A nanobody against Protein Ves, one side chain at a time

How does a binder hold on to a surface made mostly of beta strands? Exposed backbone offers hydrogen bonds, nonpolar side chains offer something to lean against, and polar groups need partners if they lose their water. That is the problem posed by this site on Protein Ves, from Roseobacteraceae. Plausible as they may seem, all the structures and binding effects here are computed, not measured.

The target sequence is: MPTPWKNGGGLTREIASHSNIDDIHWRLSIADVDRDGPFSCFPGLSRILTVIEGNGMTLHTDDATLSAQPHQPLAFAGDLPVTGRLIDGPVRNFNLIFDPQHVRPSVRLHQGPQTLNLAPADHAVHCLNGTVDLNGTTLNPGDTALITSGDIYMPDKTEIICVTL

We start from this nanobody, numbered sequentially rather than by an antibody scheme: QVQLVESGGGSVQPGESLRLSCQASGRVSDLLSVAWYRQAPGKQRELVARILSDGGLIYGDSAWGRFTISRDNTRNTVYLQMTSLNVEDTAVYYCNGEPRPNRYGIRPPDYWGRGTQVTVSS

Modelled complex:
């Protein structure tokens, strides 16, 4: 179920996570954000946030303003107190929250037409636009694959976000 | 020929959990993938989750964070663990098996179970 934010400004759905009993290693989520407001803090963790729908947002801290432009991953510390301000309407954000002592992830967006060959590693592949073929099976918009290797055939007008953990 | 038999459906209240089972007549490890689909009244059949022969997982848009697919080769069974169920999860759930291509590279039609009803109501 989607999880409403405490301030009522968004909804978050977890896609996948990995942790041991006492420690989160990483968590992937999608958040729908429809108004300005503070972000949750995650002490000891790092974040990579990507605006996948909408016109972007700015993240305001005591010292600086960070720009989360559409389709451009933005990394920042999880304990950084941040207030988000929407740019011209609501956004949908793809979030990776992780412990940098356990993982050194990458987040990359890919557009078709192309074929991607994923070397052995833990990958999360989320389909943003169009339909792609992953290891001989279909991945449609909104689907998320958790795989260790494979080939992704991406036709024209397709887009995915690939997390390597 | 592979036959797929679903079980574990039933009526539950919102917020409860169910585990669906798909038992195969042949070895499930010999399939390219096994998946759960669902079809609510008046809706098209949609992917819930798929497990690939190499262990890769695909989750459909409706299943994130609530549903987990797994395979037990010793019991020749694929499971769908559903948690935090709501009324919108009411549907017939179907097990799907994707066969390997034959020796000429032609893939036979998928195997489908008869389905198991899941009803979520207060």
């Amino acid at each position: 179920m989607p999880t409403p934010w405490k301030n009522g400004g968004g909804l978050t759905r977890e896609i996948a996570s990995h942790s041991n009993i006492d420690d989160i290693h990483w968590r992937l989520s999608i958040a729908d954000v429809d108004r300005d407001g503070p972000f949750s803090c995650f002490p000891g963790l790092s974040r990579i946030l990507t605006v996948i729908e909408g016109n972007g947002m700015t993240l305001h801290t005591d010292d600086a303003t960070l720009s989360a432009q559409p389709h451009q991953p933005l990394a920042f510390a999880g304990d950084l107190p941040v207030t988000g301000r929407l740019i011209d309407g609501p956004v949908r954000n793809f979030n990776l929250i992780f412990d940098p002592q356990h993982v050194r992830p990458s987040v990359r967006l890919h557009q078709g037409p192309q074929t991607l060959n994923l070397a052995p590693a833990d990958h999360a592949v989320h389909c943003l636009n169009g339909t792609v073929d992953l290891n001989g099976t279909t991945l449609n918009p909104g689907d998320t694959a958790l795989i260790t290797s494979g080939d992704i055939y991406m036709p024209d007008k397709t887009e995915i976000i690939c997390v390597t953990l | 020929q592979v036959q797929l038999v679903e079980s574990g459906g039933g009526s539950v209240q919102p917020g409860e959990s169910l585990r669906l089972s798909c038992q195969a007549s042949g070895r499930v490890s010999d399939l390219l993938s096994v998946a759960w689909y669902r079809q609510a009244p008046g809706k098209q059949r949609e992917l819930v989750a798929r497990i690939l022969s190499d262990g890769g997982l695909i989750y459909g848009d409706s299943a994130w964070g609530r549903f987990t697919i797994s395979r037990d080769n010793t019991r020749n069974t694929v499971y769908l663990q559903m948690t935090s169920l709501n009324v919108e999860d009411t549907a017939v759930y179907y097990c799907n098996g994707e066969p390997r291509p034959n020796r000429y590279g032609i893939r036979p039609p998928d195997y489908w179970g008869r389905g198991t009803q899941v009803t979520v109501s207060s």

In the starting model, the binder's CDR2 runs along a target strand, with Leu57 and Tyr59 making backbone hydrogen bonds to target Leu146 and Thr144. Between them, Ile58 rests against target Leu139, Asp143 and Ala145. From the binder's framework, Trp64 nestles among target Arg13, Ile15, Ile30, His126 and Gly142.

We begin in CDR2 with p.Leu57Tyr, whose predicted effect on binding is detrimental. The leucine pairs with the backbone of target Leu146 and leans on that residue too. With tyrosine, the model cannot place the binder reliably, so contacts offer no explanation.

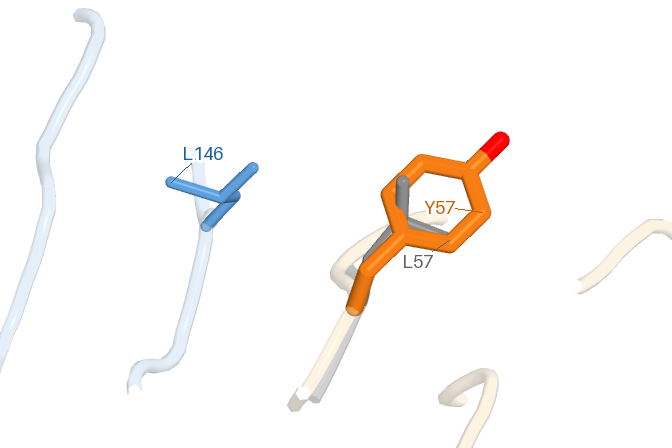
Here p.Leu57Tyr is shown beside target Leu146, with the old side chain gray, the new one orange and the target blue. Dashes in these pictures mark polar contacts in a single prediction; only those that persist from model to model count as bonds in the text.

So, next door, p.Gly56Ala versus the best design so far: the candidate is predicted to bind more weakly. Gly56 only grazes target Leu146 and Ile147, and alanine leaves the complex uncertain. Perhaps there is little room for a methyl group, or the loop needs glycine's backbone freedom.

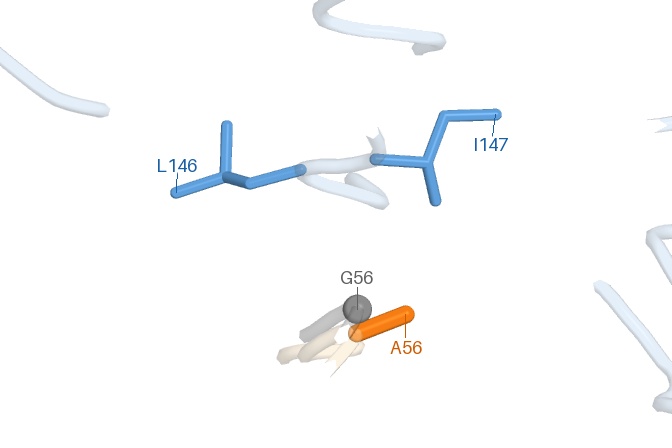
A close-up of p.Gly56Ala with target Leu146 and Ile147.

Introduced into CDR2, p.Leu52Pro produces a large predicted loss in binding. Leu52 lies against target Thr137, and with proline no dependable arrangement emerges. Proline removes a backbone NH and restricts the chain, which may distort the loop.

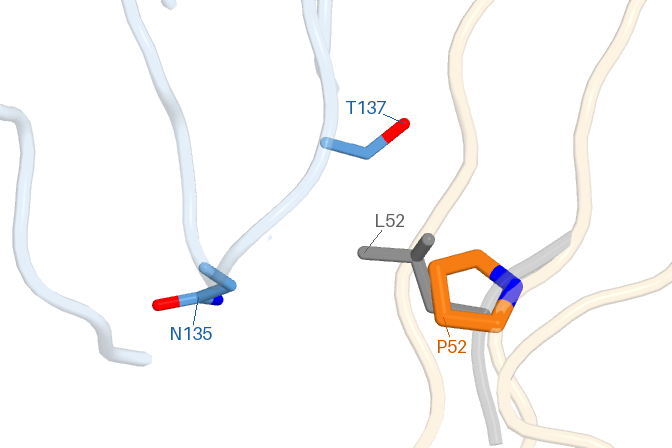
The p.Leu52Pro candidate, overlaid on the earlier pose, near target Asn135 and Thr137.

The p.Gly56Val/p.Ile58Arg candidate falls far short of the best design so far in predicted binding. It has no trustworthy docking. Valine adds bulk beside target Leu146 and Ile147, while arginine brings charge to isoleucine's largely nonpolar seat at Leu139 and Ala145. Either could be responsible.

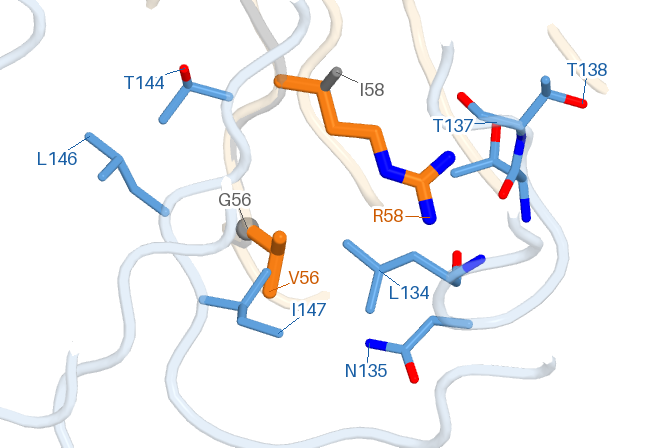
Mutations p.Gly56Val/p.Ile58Arg, overlaid on the earlier pose, with target Leu134, Thr137, Leu146 and Ile147.

At the same positions, the computed effect of p.Gly56Asp/p.Ile58Phe is strongly detrimental. Again the binder's placement is unresolved. Phenylalanine keeps position 58 nonpolar but is larger, and aspartate puts a charge near target Leu146 and Ile147. We cannot separate their effects.

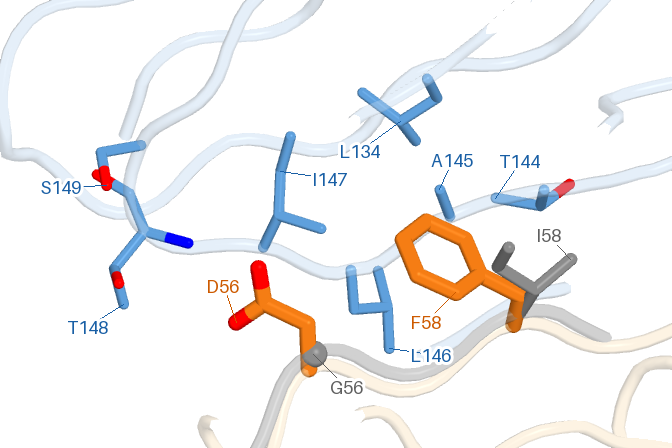
Mutations p.Gly56Asp/p.Ile58Phe, overlaid on the earlier pose, with target Ala145, Leu146 and Ile147.

Now p.Leu57Tyr/p.Glu98Gln versus the best design so far: this candidate is predicted to bind much more tightly. Tyr57 keeps the backbone bond to target Leu146 but loses leucine's packing. In CDR3, Glu98 only brushes target Gly136 and Thr137, whereas Gln98 hydrogen-bonds to Thr137 and to the backbone of Gly136. Binder Leu32, in CDR1, also settles against Gly136.

Since the tyrosine alone was unfavorable, we can infer that glutamine drives the gain, although it is never tried alone. Its amide can donate a hydrogen bond to a backbone carbonyl, which a charged carboxylate cannot. Both mutations are carried forward.

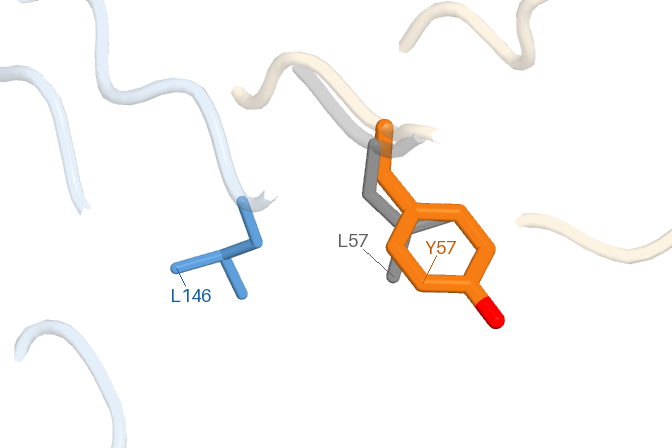
The p.Leu57Tyr mutation of this pair, beside target Leu146.

Introduced into this new design, p.Ile58Leu produces a large loss in predicted binding. Isoleucine's fit against target Leu139, Asp143 and Ala145 gives way to an uncertain complex. These side chains are isomers, so shape seems to matter, or perhaps the preference of a beta-branched residue for an extended backbone.

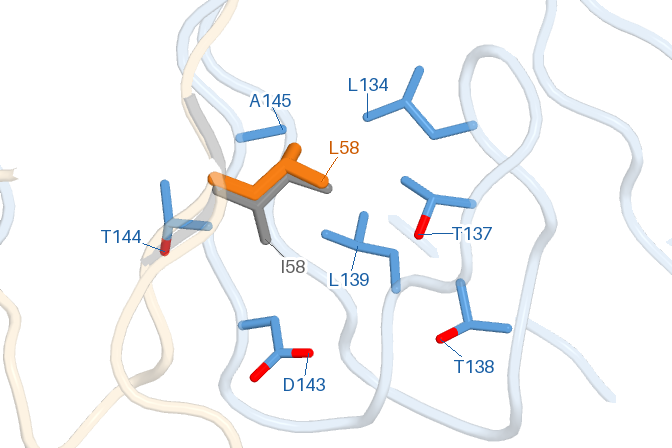
The p.Ile58Leu candidate, overlaid on the earlier pose, with target Leu139, Asp143 and Ala145.

In predicted binding, p.Leu32Ala/p.Arg50Asn/p.Asp54Val badly underperforms the best design so far. Ala32 no longer reaches target Gly136. In CDR2, Arg50 hydrogen-bonds to and lies against target Thr137, which the shorter asparagine only skims. Val54 makes closer contact with target Asn135 than aspartate does, and Ile58 reaches Thr137, but framework Asp61 and Trp64 lose hydrogen bonds. The disturbance apparently spreads beyond the mutated sites.

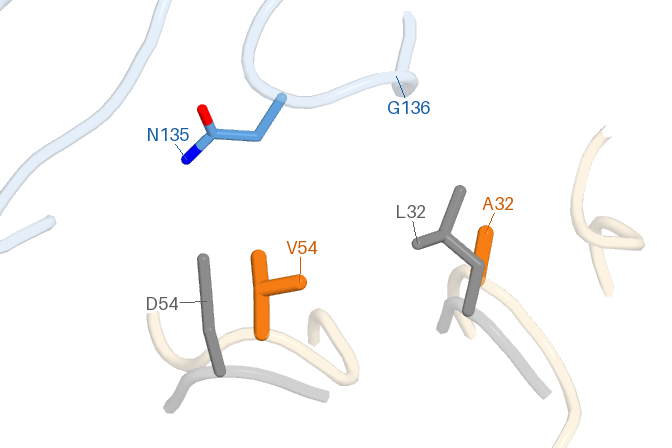
Mutations p.Leu32Ala and p.Asp54Val, with target Asn135 and Gly136.

The modelled effect of p.Leu32Ile/p.Gln98Arg on binding is strongly detrimental. Ile32 loses hold of target Gly136, and Arg98 gives up glutamine's hydrogen bonds to Gly136 and Thr137. Binder Trp64 also slips from target Ile30, His126 and Gly142. Arginine can donate hydrogen bonds, but may be too long to do so here.

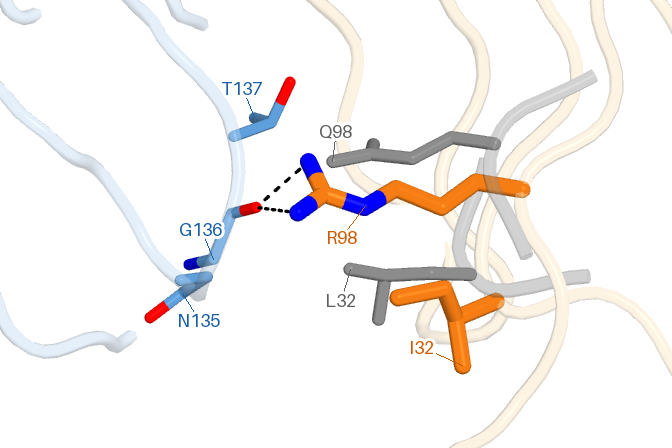
Mutations p.Leu32Ile/p.Gln98Arg, with target Asn135, Gly136 and Thr137.

So, p.Leu32Tyr/p.Arg50Asn/p.Asp54Leu versus the best design so far: predicted binding is much weaker. Tyr32 actually gains contacts, touching target Asn135 as well as Gly136 and bonding to the Asn135 backbone, and Ile58 reaches Thr137. But Leu54 makes no lasting contact, and Asn50 again lacks arginine's bond to Thr137. That recurring loss makes position 50 a suspect, though not a proven cause.

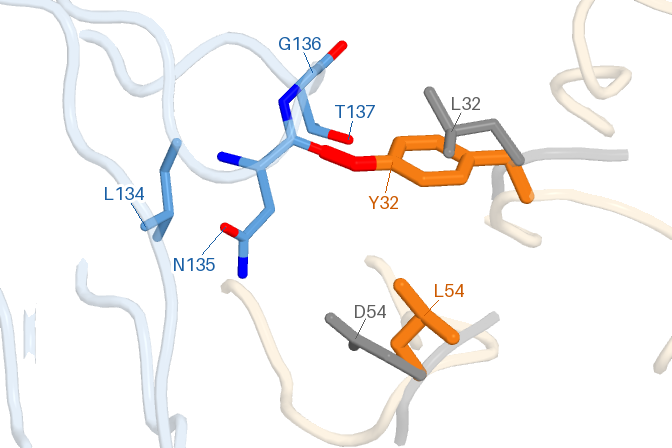
Mutations p.Leu32Tyr and p.Asp54Leu, with target Asn135, Gly136 and Thr137.

Introduced together in CDR2, p.Leu52Thr/p.Tyr57Leu/p.Ile58Arg produce a large predicted loss in binding. The model finds no convincing complex. Leu52 by now only grazes the target, and leucine at 57 paired with target Leu146 at the start. Arginine in isoleucine's nonpolar seat is therefore a plausible, if unisolated, culprit.

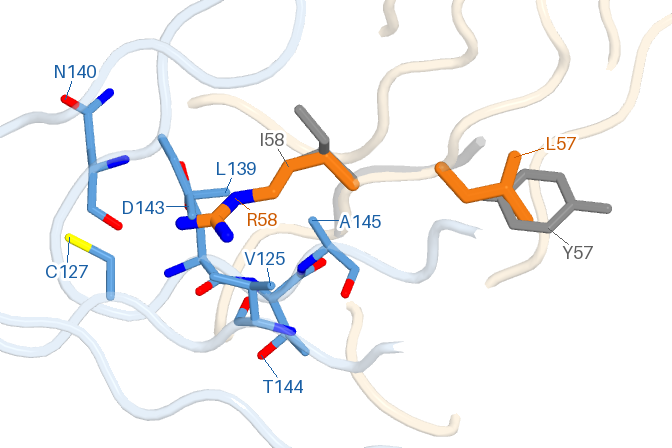
Mutations p.Tyr57Leu and p.Ile58Arg, overlaid on the earlier pose, with target Leu139, Asp143 and Ala145.

The p.Leu52Glu/p.Gly56Gln candidate's expected binding lags far behind the best design so far. Both original residues touch the target only lightly, Leu52 near Asn135, Thr137 and Ile147, and Gly56 near Leu146 and Ile147, yet the docking becomes unreliable. They may matter more for the loop's shape than for direct contact.

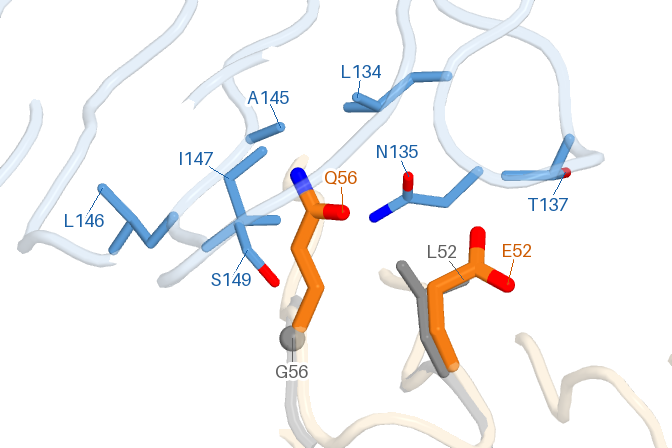
Mutations p.Leu52Glu/p.Gly56Gln, overlaid on the earlier pose, with target Asn135, Thr137, Leu146 and Ile147.

The predicted effect of p.Tyr59Phe, in CDR2, is favorable. Both residues make the same backbone bond with target Thr144, so the contacts do not explain the gain. Possibly the hydroxyl costs something to desolvate and finds no partner. Phe59 joins the best design so far.

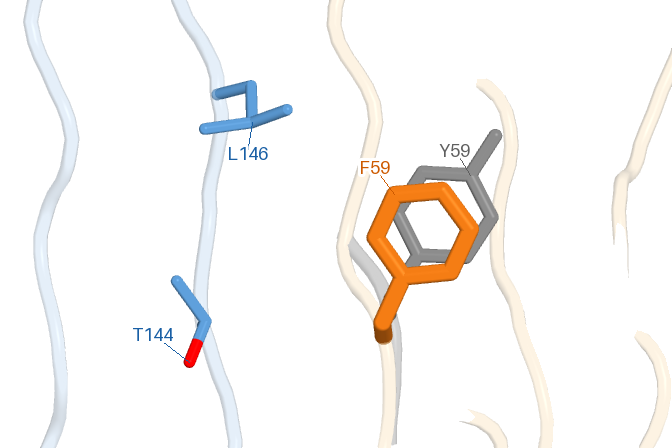
A close-up of p.Tyr59Phe with target Thr144 and Leu146.

Next, p.Arg50Leu/p.Asp54Phe/p.Tyr57Trp versus that design: the candidate is predicted to bind far more weakly. Its position on the target is uncertain. Leucine cannot make arginine's side-chain bond to target Thr137, and the new rings add bulk near Asn135 and Leu146. Any of these could contribute.

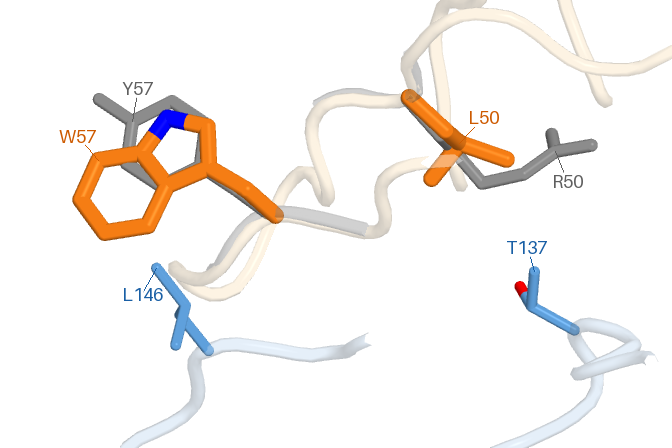
Mutations p.Arg50Leu and p.Tyr57Trp, with target Thr137 and Leu146.

Introduced into the best design so far, p.Tyr57Val/p.Ile106Thr/p.Pro109Asp produces a predicted gain in binding. Val57 keeps the backbone bond with target Leu146 and restores packing against it, and valine generally suits a strand. Positions 106 and 109, in CDR3, make no persistent target contact before or after, but could act indirectly. We cannot apportion the credit, and all three mutations are carried forward.

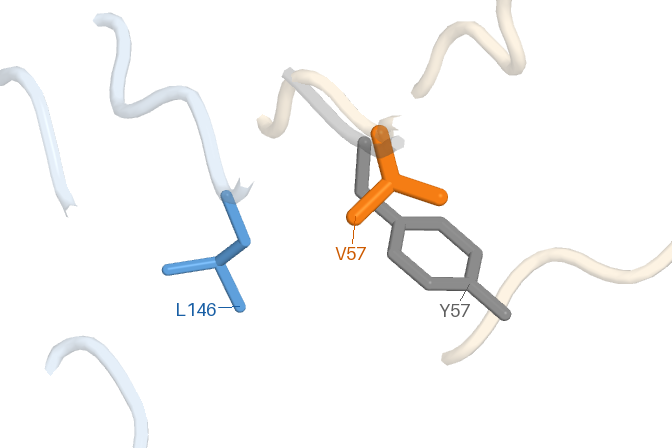
The p.Tyr57Val mutation beside target Leu146.

The p.Val57Ile candidate roughly parallels the best design so far in predicted binding. Isoleucine, also beta-branched, preserves the backbone bond with target Leu146 but not valine's packing, which suggests that this packing is not decisive. Valine stays.

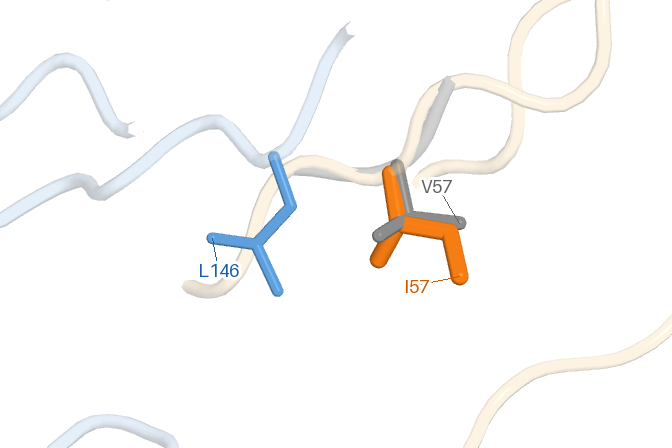
A close-up of p.Val57Ile with target Leu146.

The computed effect of p.Val57Leu/p.Phe59Tyr/p.Gln98Arg on binding is strongly detrimental. The backbone bonds to target Leu146 and Thr144 survive, but Leu57 does not pack as valine does, and Arg98 again forfeits the bonds to Gly136 and Thr137. Binder Leu32 leaves Gly136, Ile58 leaves Asp143, and Asp61 trades its backbone bond to Arg13 for contact with Gly142. Losing glutamine probably matters, though the favorable mutation at 59 is undone too.

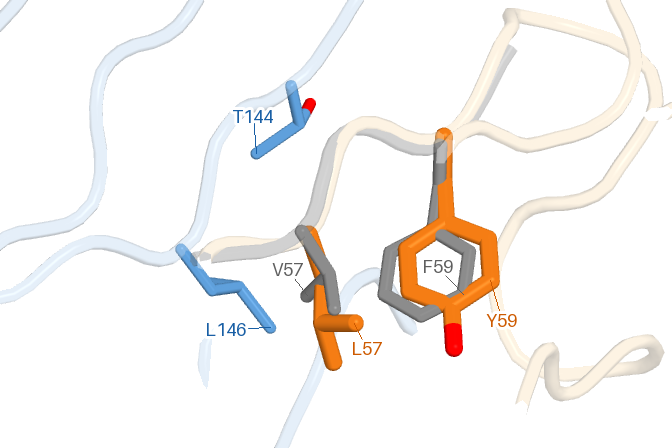
Mutations p.Val57Leu and p.Phe59Tyr, with target Thr144 and Leu146.

So, p.Arg50Asn/p.Ile58Asp/p.Phe59Asp versus the best design so far: predicted binding is much weaker. No reliable complex forms in the model. Position 50 is shortened beside target Thr137, and the stretch that pairs with Thr144 swaps nonpolar side chains for carboxylates. These may be costly to bury and repelled by target Asp143.

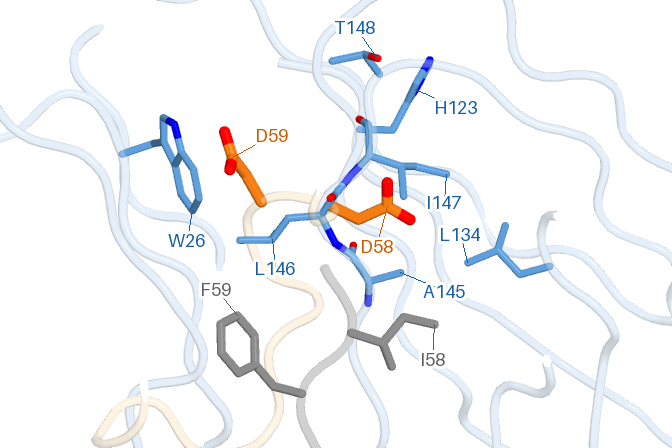
Mutations p.Ile58Asp and p.Phe59Asp, overlaid on the earlier pose, with target Leu134, Ala145 and Leu146.

The best design overall carries p.Leu57Val/p.Tyr59Phe/p.Glu98Gln/p.Ile106Thr/p.Pro109Asp. Its interface is modelled with confidence, and it is predicted to bind far better than the starting nanobody.

Its sequence is: QVQLVESGGGSVQPGESLRLSCQASGRVSDLLSVAWYRQAPGKQRELVARILSDGGVIFGDSAWGRFTISRDNTRNTVYLQMTSLNVEDTAVYYCNGQPRPNRYGTRPDDYWGRGTQVTVSS

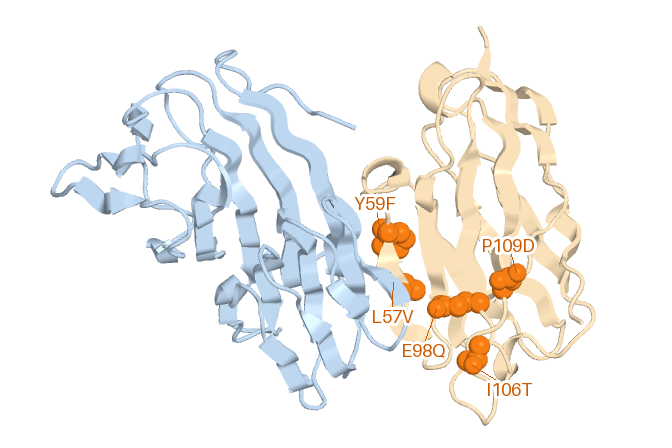
The whole final complex, with the target pale blue, the binder pale orange and side chains that differ from the start as orange spheres.

What, then, does this target want? The predictions favor a CDR2 that pairs its backbone with target Thr144 and Leu146, with valine or isoleucine at binder position 57, isoleucine at 58 against Leu139 and Ala145, and phenylalanine at 59. At target Gly136 and Thr137, they favor the neutral amide of Gln98, accompanied by Leu32 and Arg50, whose individual contributions remain untested.

The framework supplies the rest of the modelled interface. Trp64 sits among target Arg13, Ile15, Ile30, His126 and Gly142, Asp61 forms a salt bridge with Arg13, Gly65 pairs with the Ile15 backbone, and Arg66 touches Met1. None of these binder residues is mutated here, so their alternatives are unknown.

The predictions argue against replacing Gly56, putting proline at 52, or exchanging Ile58 even for leucine. Candidates with a charged residue at 98 or without Arg50 also fare worse, though always alongside other differences. Here the models favor side chains of the proper shape and hydrogen-bonding ability over extra bulk or charge.